Nanobody variants against a Tsi6 domain protein

The target is a Tsi6 domain-containing protein from Pseudomonadota, and the sequence here may be just one domain of it. The binding site spans two stretches of helix and loop, one with a hydrophobic patch and the other rich in acidic residues. Nothing here comes from a binding measurement; every structure and outcome is a prediction.

Target sequence: MKSIDAVQRALALARTRAGKTPGFPLYASCVAQLEYLLSNLDGSVPVDRPKLRTFTIGHYAVREFEESDEELARALKDAYLIASKLADGVKVT

Starting nanobody: QLQLVESGGGLVQAGGSMRLSCAASRNIESYFMGWHRQAPGKQRELVAKILSLSTQYADSVKGRFTISRDNTKNTVYLQMNSLKVEDTAVYYCAAEDPSSDEEYWGQGTQVTVSS

Co-folded model of the target and the binder:
């Protein structure tokens, strides 16, 4: 799976969950972080490495969603690894 | 099926405190757990919900109520402090699957706050 496809999948899941449970703050945070990451991958916004290093979606996946929403947790972990690579200057495909 | 049983309700003076408990019949780790309430003549409203650690509260209870869960005991709590007459309601425990429409409700426990 290409990096952009993995981030798009995570974003779609987060948006679906946010629509189902409006007002739960973690879903809005996931959507915002994933939208930013996607903008890095599609070239519309330059990579801001410090911003990527502050990402919390990996923490949310482990601390909040692993037991309750395995599909979302897995998608967020994949997106977090991509964000980490970009933050370290590693090429993503 | 998941069965939910509330306890701890009753009569309390305004300004007082009360703790509600919700005992679940099996593991609750995968659910949003929450408390809702319904006052006479009003619609049921969300009071608080919790996933693993993260919470959401109704504005009317922020700073006064605290939701918590103990997954090892399959139990959810609502600590209610600085109670007001307008907190008088039947309080319901709910479990909701984050990824589906699956939900379960308890029968409710009456909380009455007197002035």
């Amino acid at each position: 799976m290409k990096s952009i496809d993995a981030v798009q999948r995570a974003l779609a899941l987060a948006r679906t969950r946010a629509g189902k449970t409006p007002g739960f703050p973690l879903y809005a945070s996931c959507v915002a972080q994933l939208e930013y990451l996607l903008s890095n991958l599609d070239g519309s916004v330059p990579v801001d490495r410090p911003k990527l290093r502050t990402f919390t979606i990996g923490h949310y996946a482990v601390r909040e969603f692993e037991e309750s929403d395995e599909e979302l947790a897995r998608a967020l972990k994949d997106a977090y690894l991509i964000a980490s690579k970009l933050a370290d200057g590693v090429k993503v495909t | 099926q998941l069965q939910l049983v509330e306890s701890g309700g009753g009569l309390v003076q305004a300004g007082g405190s009360m703790r509600l408990s919700c005992a679940a019949s099996r593991n609750i780790e995968s659910y949003f757990m929450g408390w809702h309430r319904q006052a006479p003549g009003k619609q049921r409203e969300l009071v608080a919900k919790i996933l693993s650690l993260s919470t959401q509260y109704a504005d009317s209870v922020k700073g006064r109520f605290t939701i918590s869960r103990d997954n090892t005991k399959n139990t959810v709590y609502l600590q209610m402090n600085s109670l007001k007459v307008e907190d008088t309601a039947v309080y319901y425990c709910a479990a909701e699957d984050p990824s589906s429409d699956e939900e379960y409700w308890g029968q409710g426990t009456q909380v009455t706050v007197s002035s």

Residues are numbered sequentially along each chain, not by an antibody scheme. In the nanobody's CDR1, Phe32 rests against target Thr21, Phe24 and Tyr27. CDR2 meets target Phe24 and forms hydrogen bonds around Glu64, while CDR3 reaches target Lys20 and Ser68. Each trial edits the template, meaning the best nanobody so far, and is judged against it.

Trial 1. Glutamine in place of Ser30, with tyrosine in place of Ser52, is expected to reduce affinity sharply. Ser30 only grazes target Glu67 and Ser68, but Ser52 nestles against target Glu64 and hydrogen-bonds to it and to the backbone of Arg63. The variant cannot be placed reliably on the target. A large ring may not fit at position 52, though the two edits cannot be separated.

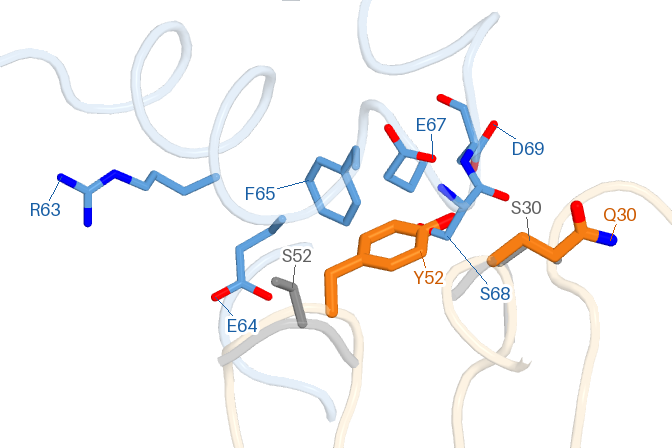
Tyrosine in place of Ser52 and glutamine in place of Ser30, overlaid on the template's pose, with old side chains gray, new ones orange and target residues, including Arg63, Glu64 and Glu67, blue. These views use one predicted model apiece and draw its polar contacts as dashes; the text goes by what most predictions agree on, which may be fewer bonds.

Trial 2. Lysine in place of Ser52 and aspartate in place of Ser99 are together predicted to be very damaging. Ser99 makes only glancing contact with target Arg17 and Asp69, whereas Ser52 is closely engaged with Glu64. No dependable binding geometry emerges. Lysine might seem a natural partner for a glutamate, but it is probably too long to reproduce serine's close hydrogen bonding.

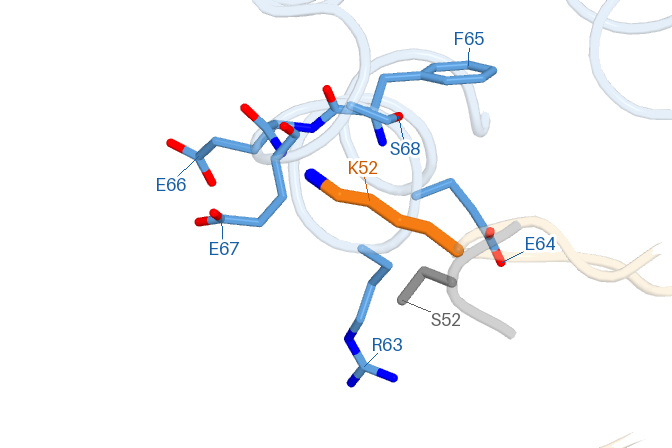
Lysine in place of Ser52, superimposed on the template's pose near target Arg63, Glu64 and Phe65.

Trial 3. With methionine in place of Phe32 and glutamate in place of Asp101, the complex is predicted to be strongly destabilized. Phe32 lies against target Thr21, Phe24 and Tyr27, while Asp101 scarcely reaches Lys20. The new contacts are uncertain. Losing a flat ring beside the target's aromatic residues is a plausible cause, but either edit could contribute.

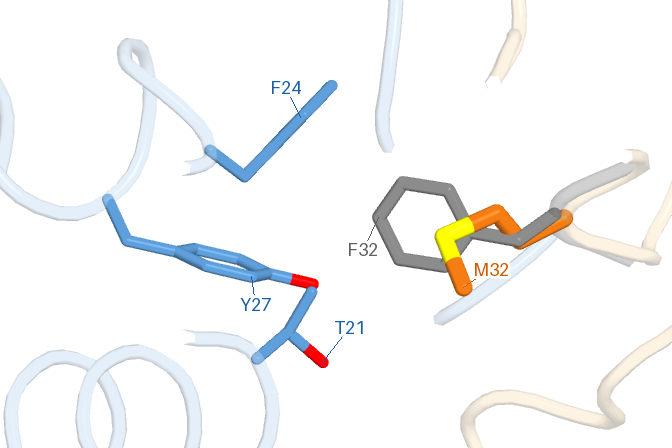
Methionine in place of Phe32, laid onto the template's pose beside target Thr21, Phe24 and Tyr27.

Trial 4. Aspartate in place of Pro98, paired with threonine in place of Ser100, is computed to be highly unfavorable. In the template, Pro98 leans on target Ser68 and Ser100 makes a backbone hydrogen bond to target Lys20. The variant has no well-defined placement. Removing proline may loosen CDR3, and the added negative charge or threonine's branching could also disturb it.

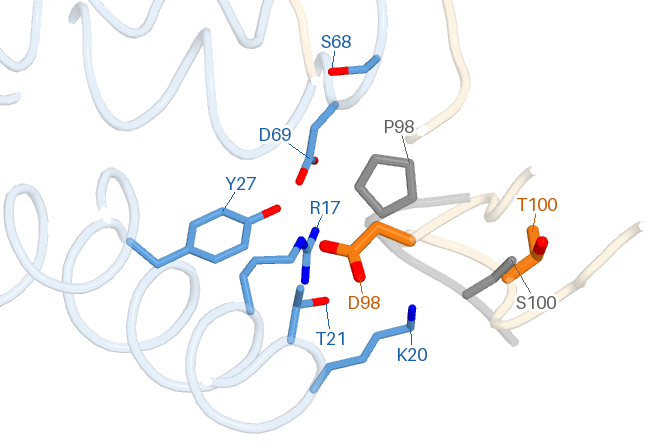
Aspartate in place of Pro98 and threonine in place of Ser100, overlaid on the template's pose near target Lys20, Ser68 and Asp69.

Trial 5. Serine in place of Leu53 is predicted to diminish binding greatly. Leu53 hydrogen-bonds to target Glu64 through its backbone, which serine could also do, yet the variant's position on the target becomes uncertain. The contacts do not explain this loss.

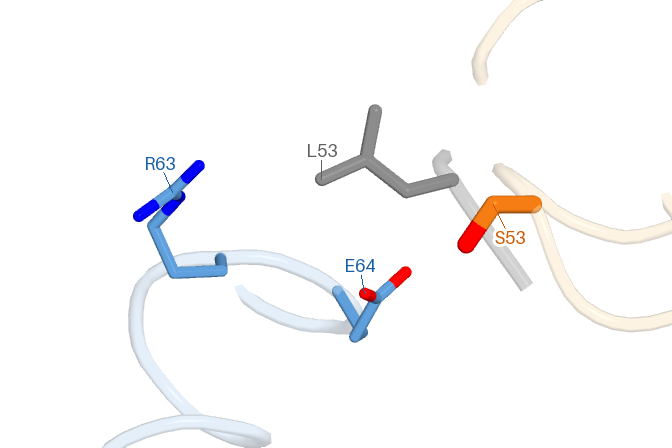
Serine in place of Leu53, with target Arg63 and Glu64.

Trial 6. Leucine in place of Phe32 is expected to reduce affinity. The edit removes the ring that meets target Thr21, Phe24 and Tyr27, and no reliable arrangement takes over. Leucine is hydrophobic too, so the result suggests that this patch prefers a broad, flat aromatic face to a branched aliphatic chain.

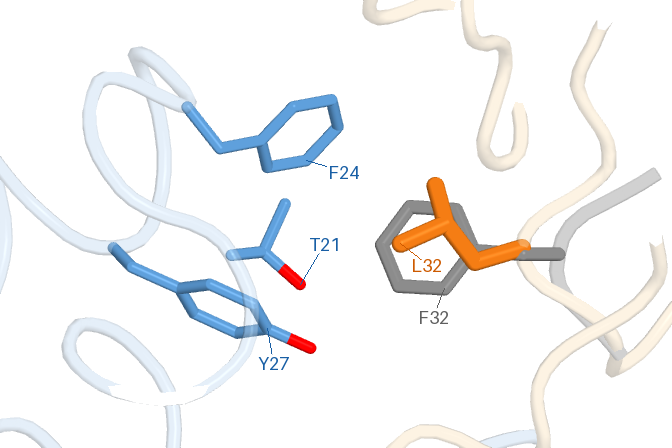
Leucine in place of Phe32, beside target Thr21, Phe24 and Tyr27.

Trial 7. Arginine in place of Glu29, together with serine in place of Leu53, is predicted to boost binding greatly. Glu29 holds a negative charge close to target Glu67, whereas the positive Arg29 settles against that residue. Ser53 keeps the backbone hydrogen bond to target Glu64 and adds one from its hydroxyl, and nanobody Lys49 gains contact with target Thr21. Since Ser53 alone is unfavorable in trial 5, Arg29 makes the difference between these variants, probably by turning repulsion into attraction. Whether Ser53 helps in its company is untested. Both edits enter the template.

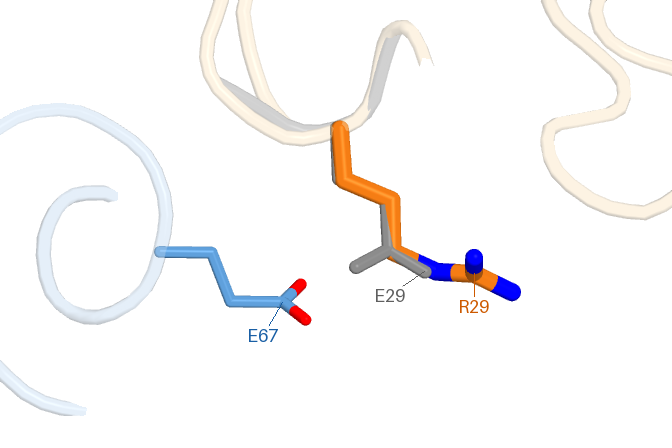
Arginine in place of Glu29, next to target Glu67.

Trial 8. Leucine in place of Ser100 is predicted to destabilize the complex severely. Ser100 makes a backbone hydrogen bond to target Lys20, and with leucine the binding geometry is unresolved. A backbone contact can still depend on its side chain, and this part of CDR3 may need a small, polar residue to hold its shape.

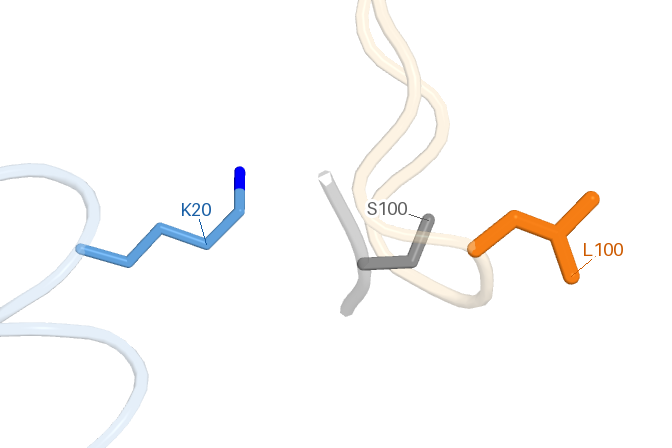
Leucine in place of Ser100, superimposed on the template's pose by target Lys20.

Trial 9. The combination of tyrosine in place of Phe32 and methionine in place of Ser52 is computed to be very unfavorable. No trustworthy picture of the new contacts emerges. Tyrosine's hydroxyl may crowd the patch around target Phe24 and Tyr27, while methionine lacks the hydroxyl that links Ser52 to the backbone of target Arg63. Either could account for the loss.

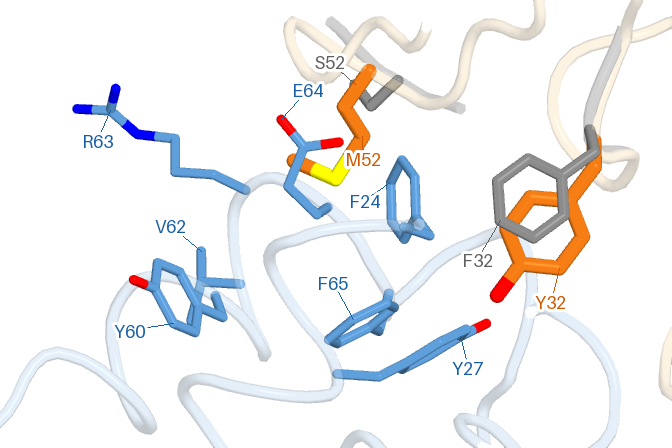
Tyrosine in place of Phe32 and methionine in place of Ser52, laid onto the template's pose near target Phe24, Tyr27, Arg63 and Glu64.

Trial 10. With serine in place of Gln56, affinity is expected to be much reduced. The template's glutamine lies along target Gly23 and Phe24, but serine reaches only Phe24. Glutamine's length therefore seems to matter for covering this target loop.

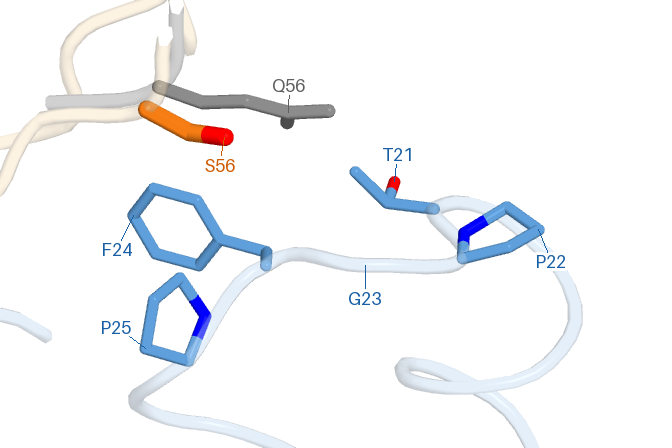
Serine in place of Gln56, with the target stretch from Thr21 to Pro25.

Trial 11. Lysine in place of Ser54 and tryptophan in place of Ser100 are predicted to diminish binding steeply. Ser54 tucks against target Phe24 and Leu26 and hydrogen-bonds to Glu64 through both backbone and side chain, while Ser100 engages target Lys20. The variant cannot be positioned with confidence. Both edits add bulk where there may be little room, so neither can be singled out.

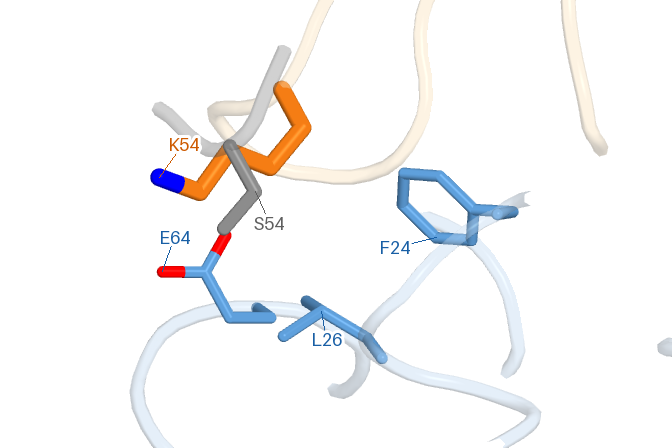
Lysine in place of Ser54, among target Phe24, Leu26 and Glu64.

Trial 12. Leucine in place of Gln56 is predicted to be highly damaging. Glutamine's contacts with target Gly23 and Phe24 give way to an ill-defined interface. Taken with trial 10, this suggests that the position needs both reach and a polar tip, which neither serine nor leucine offers in combination.

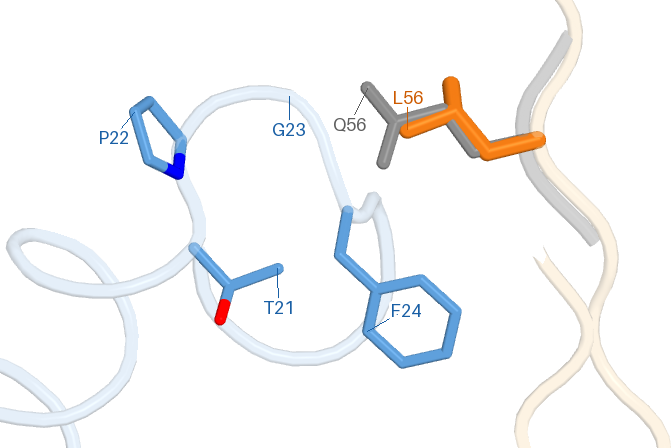
Leucine in place of Gln56, overlaid on the template's pose beside target Gly23 and Phe24.

Trial 13. Phenylalanine in place of Ser54, with threonine in place of Pro98, is predicted to destabilize the complex markedly. Phe54 touches target Phe24 and Pro25 but gives up the Leu26 contact and the hydrogen bonds to Glu64. Nanobody Leu51 also loses its contact with Glu64, Ser52 its backbone hydrogen bond there, and Lys49 its contact with target Thr21. Thr98 hydrogen-bonds to the backbone of target Ser68, which Leu51 now touches too. These gains apparently cannot offset the disruption around Glu64.

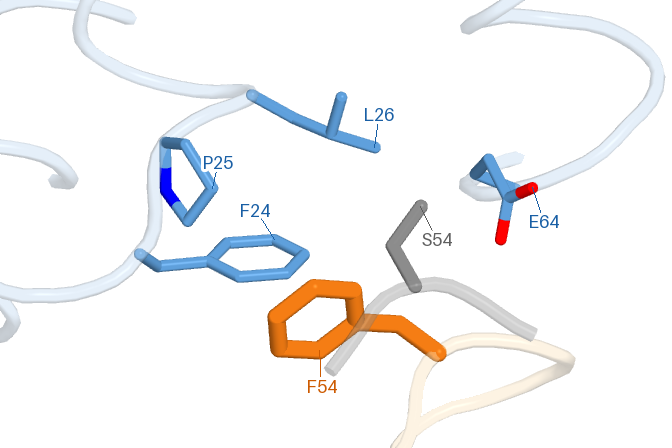
Phenylalanine in place of Ser54, with target Phe24, Pro25, Leu26 and Glu64.

Trial 14. Leucine in place of Phe32 plus serine in place of Gln56 is computed to be strongly unfavorable. Both original residues contact target Phe24, and their replacements leave the nanobody without a clear placement. Each edit is also unfavorable alone, consistent with this part of the target needing close coverage.

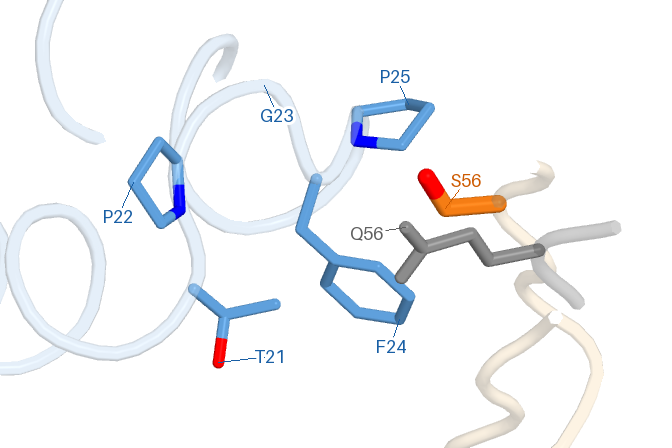
Serine in place of Gln56, near target Gly23, Phe24 and Pro25.

Trial 15. Serine in place of Asp97 is expected to enhance affinity substantially. Both residues make the same backbone hydrogen bond to target Lys20, so the contacts offer no direct explanation. A small neutral side chain may be easier to shield from water, or may sit better near the target's acidic stretch. The edit joins the template.

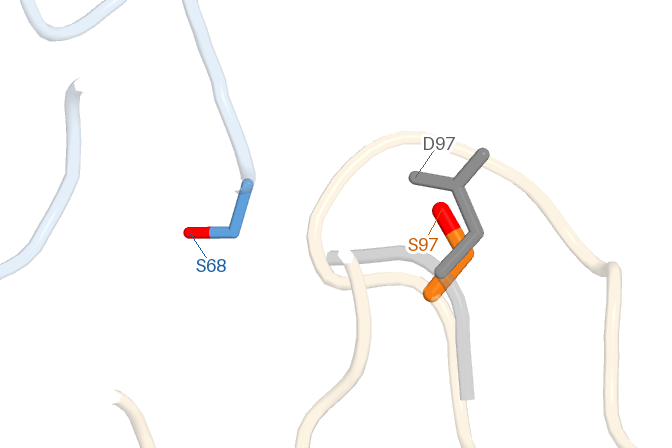
Serine in place of Asp97, shown with target Ser68.

Trial 16. Lysine in place of Ser99 is predicted to be tolerated, leaving binding about the same. Serine only brushes target Arg17, Lys20, Ser68 and Asp69. Lysine rests against Arg17 and Asp69, while nanobody Leu51 loses contact with target Glu64. Gains and losses may cancel, especially as lysine meets both a like and an opposite charge. The template keeps Ser99.

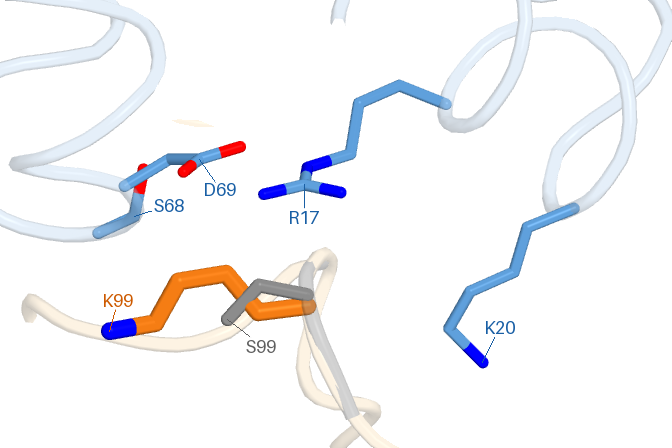
Lysine in place of Ser99, with target Arg17, Lys20, Ser68 and Asp69.

The best design is the template from trial 15, with arginine in place of Glu29, serine in place of Leu53 and serine in place of Asp97. It is predicted to bind far better than the starting nanobody, and its interface is modelled with confidence.

Final nanobody: QLQLVESGGGLVQAGGSMRLSCAASRNIRSYFMGWHRQAPGKQRELVAKILSSSTQYADSVKGRFTISRDNTKNTVYLQMNSLKVEDTAVYYCAAESPSSDEEYWGQGTQVTVSS

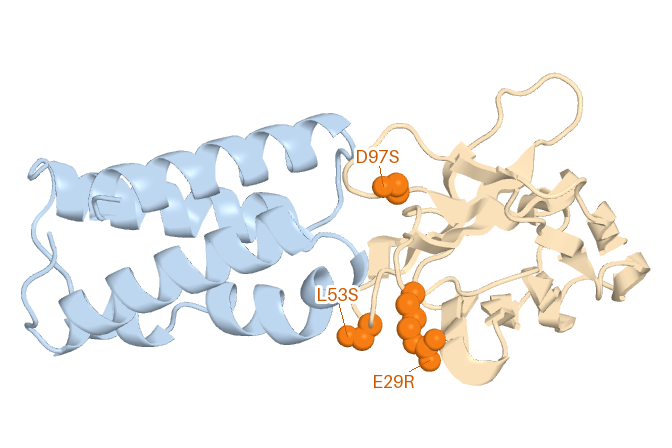
The whole final complex, with the target pale blue, the nanobody pale orange and the side chains that differ from the start as orange spheres.

Against this target, the predictions favor a compact CDR2 that surrounds target Glu64 with hydrogen bonds. Nanobody Ser52, Ser53 and Ser54 supply them, although Ser53 succeeds only alongside Arg29. Position 29 favors a positive side chain over an acidic one, and in the final model its arginine forms a salt bridge with target Glu67.

Around target Phe24, the favored nanobody residues are an aromatic Phe32 and a long, polar Gln56, which in the final model also hydrogen-bonds to the Phe24 backbone. Leu51, never varied, adds hydrophobic contact there. In CDR3, small neutral serines at 97 and 100 hold target Lys20 through backbone hydrogen bonds, Pro98 meets target Ser68, and position 99 accepts serine or lysine.

The predictions argue against acidic residues at nanobody positions 29 and 97, against giving up the ring at 32, and against a short or purely hydrophobic side chain at 56. Bulk also looks unfavorable at 52, 54 and 100, though the evidence at 52 and 54 comes only from paired edits.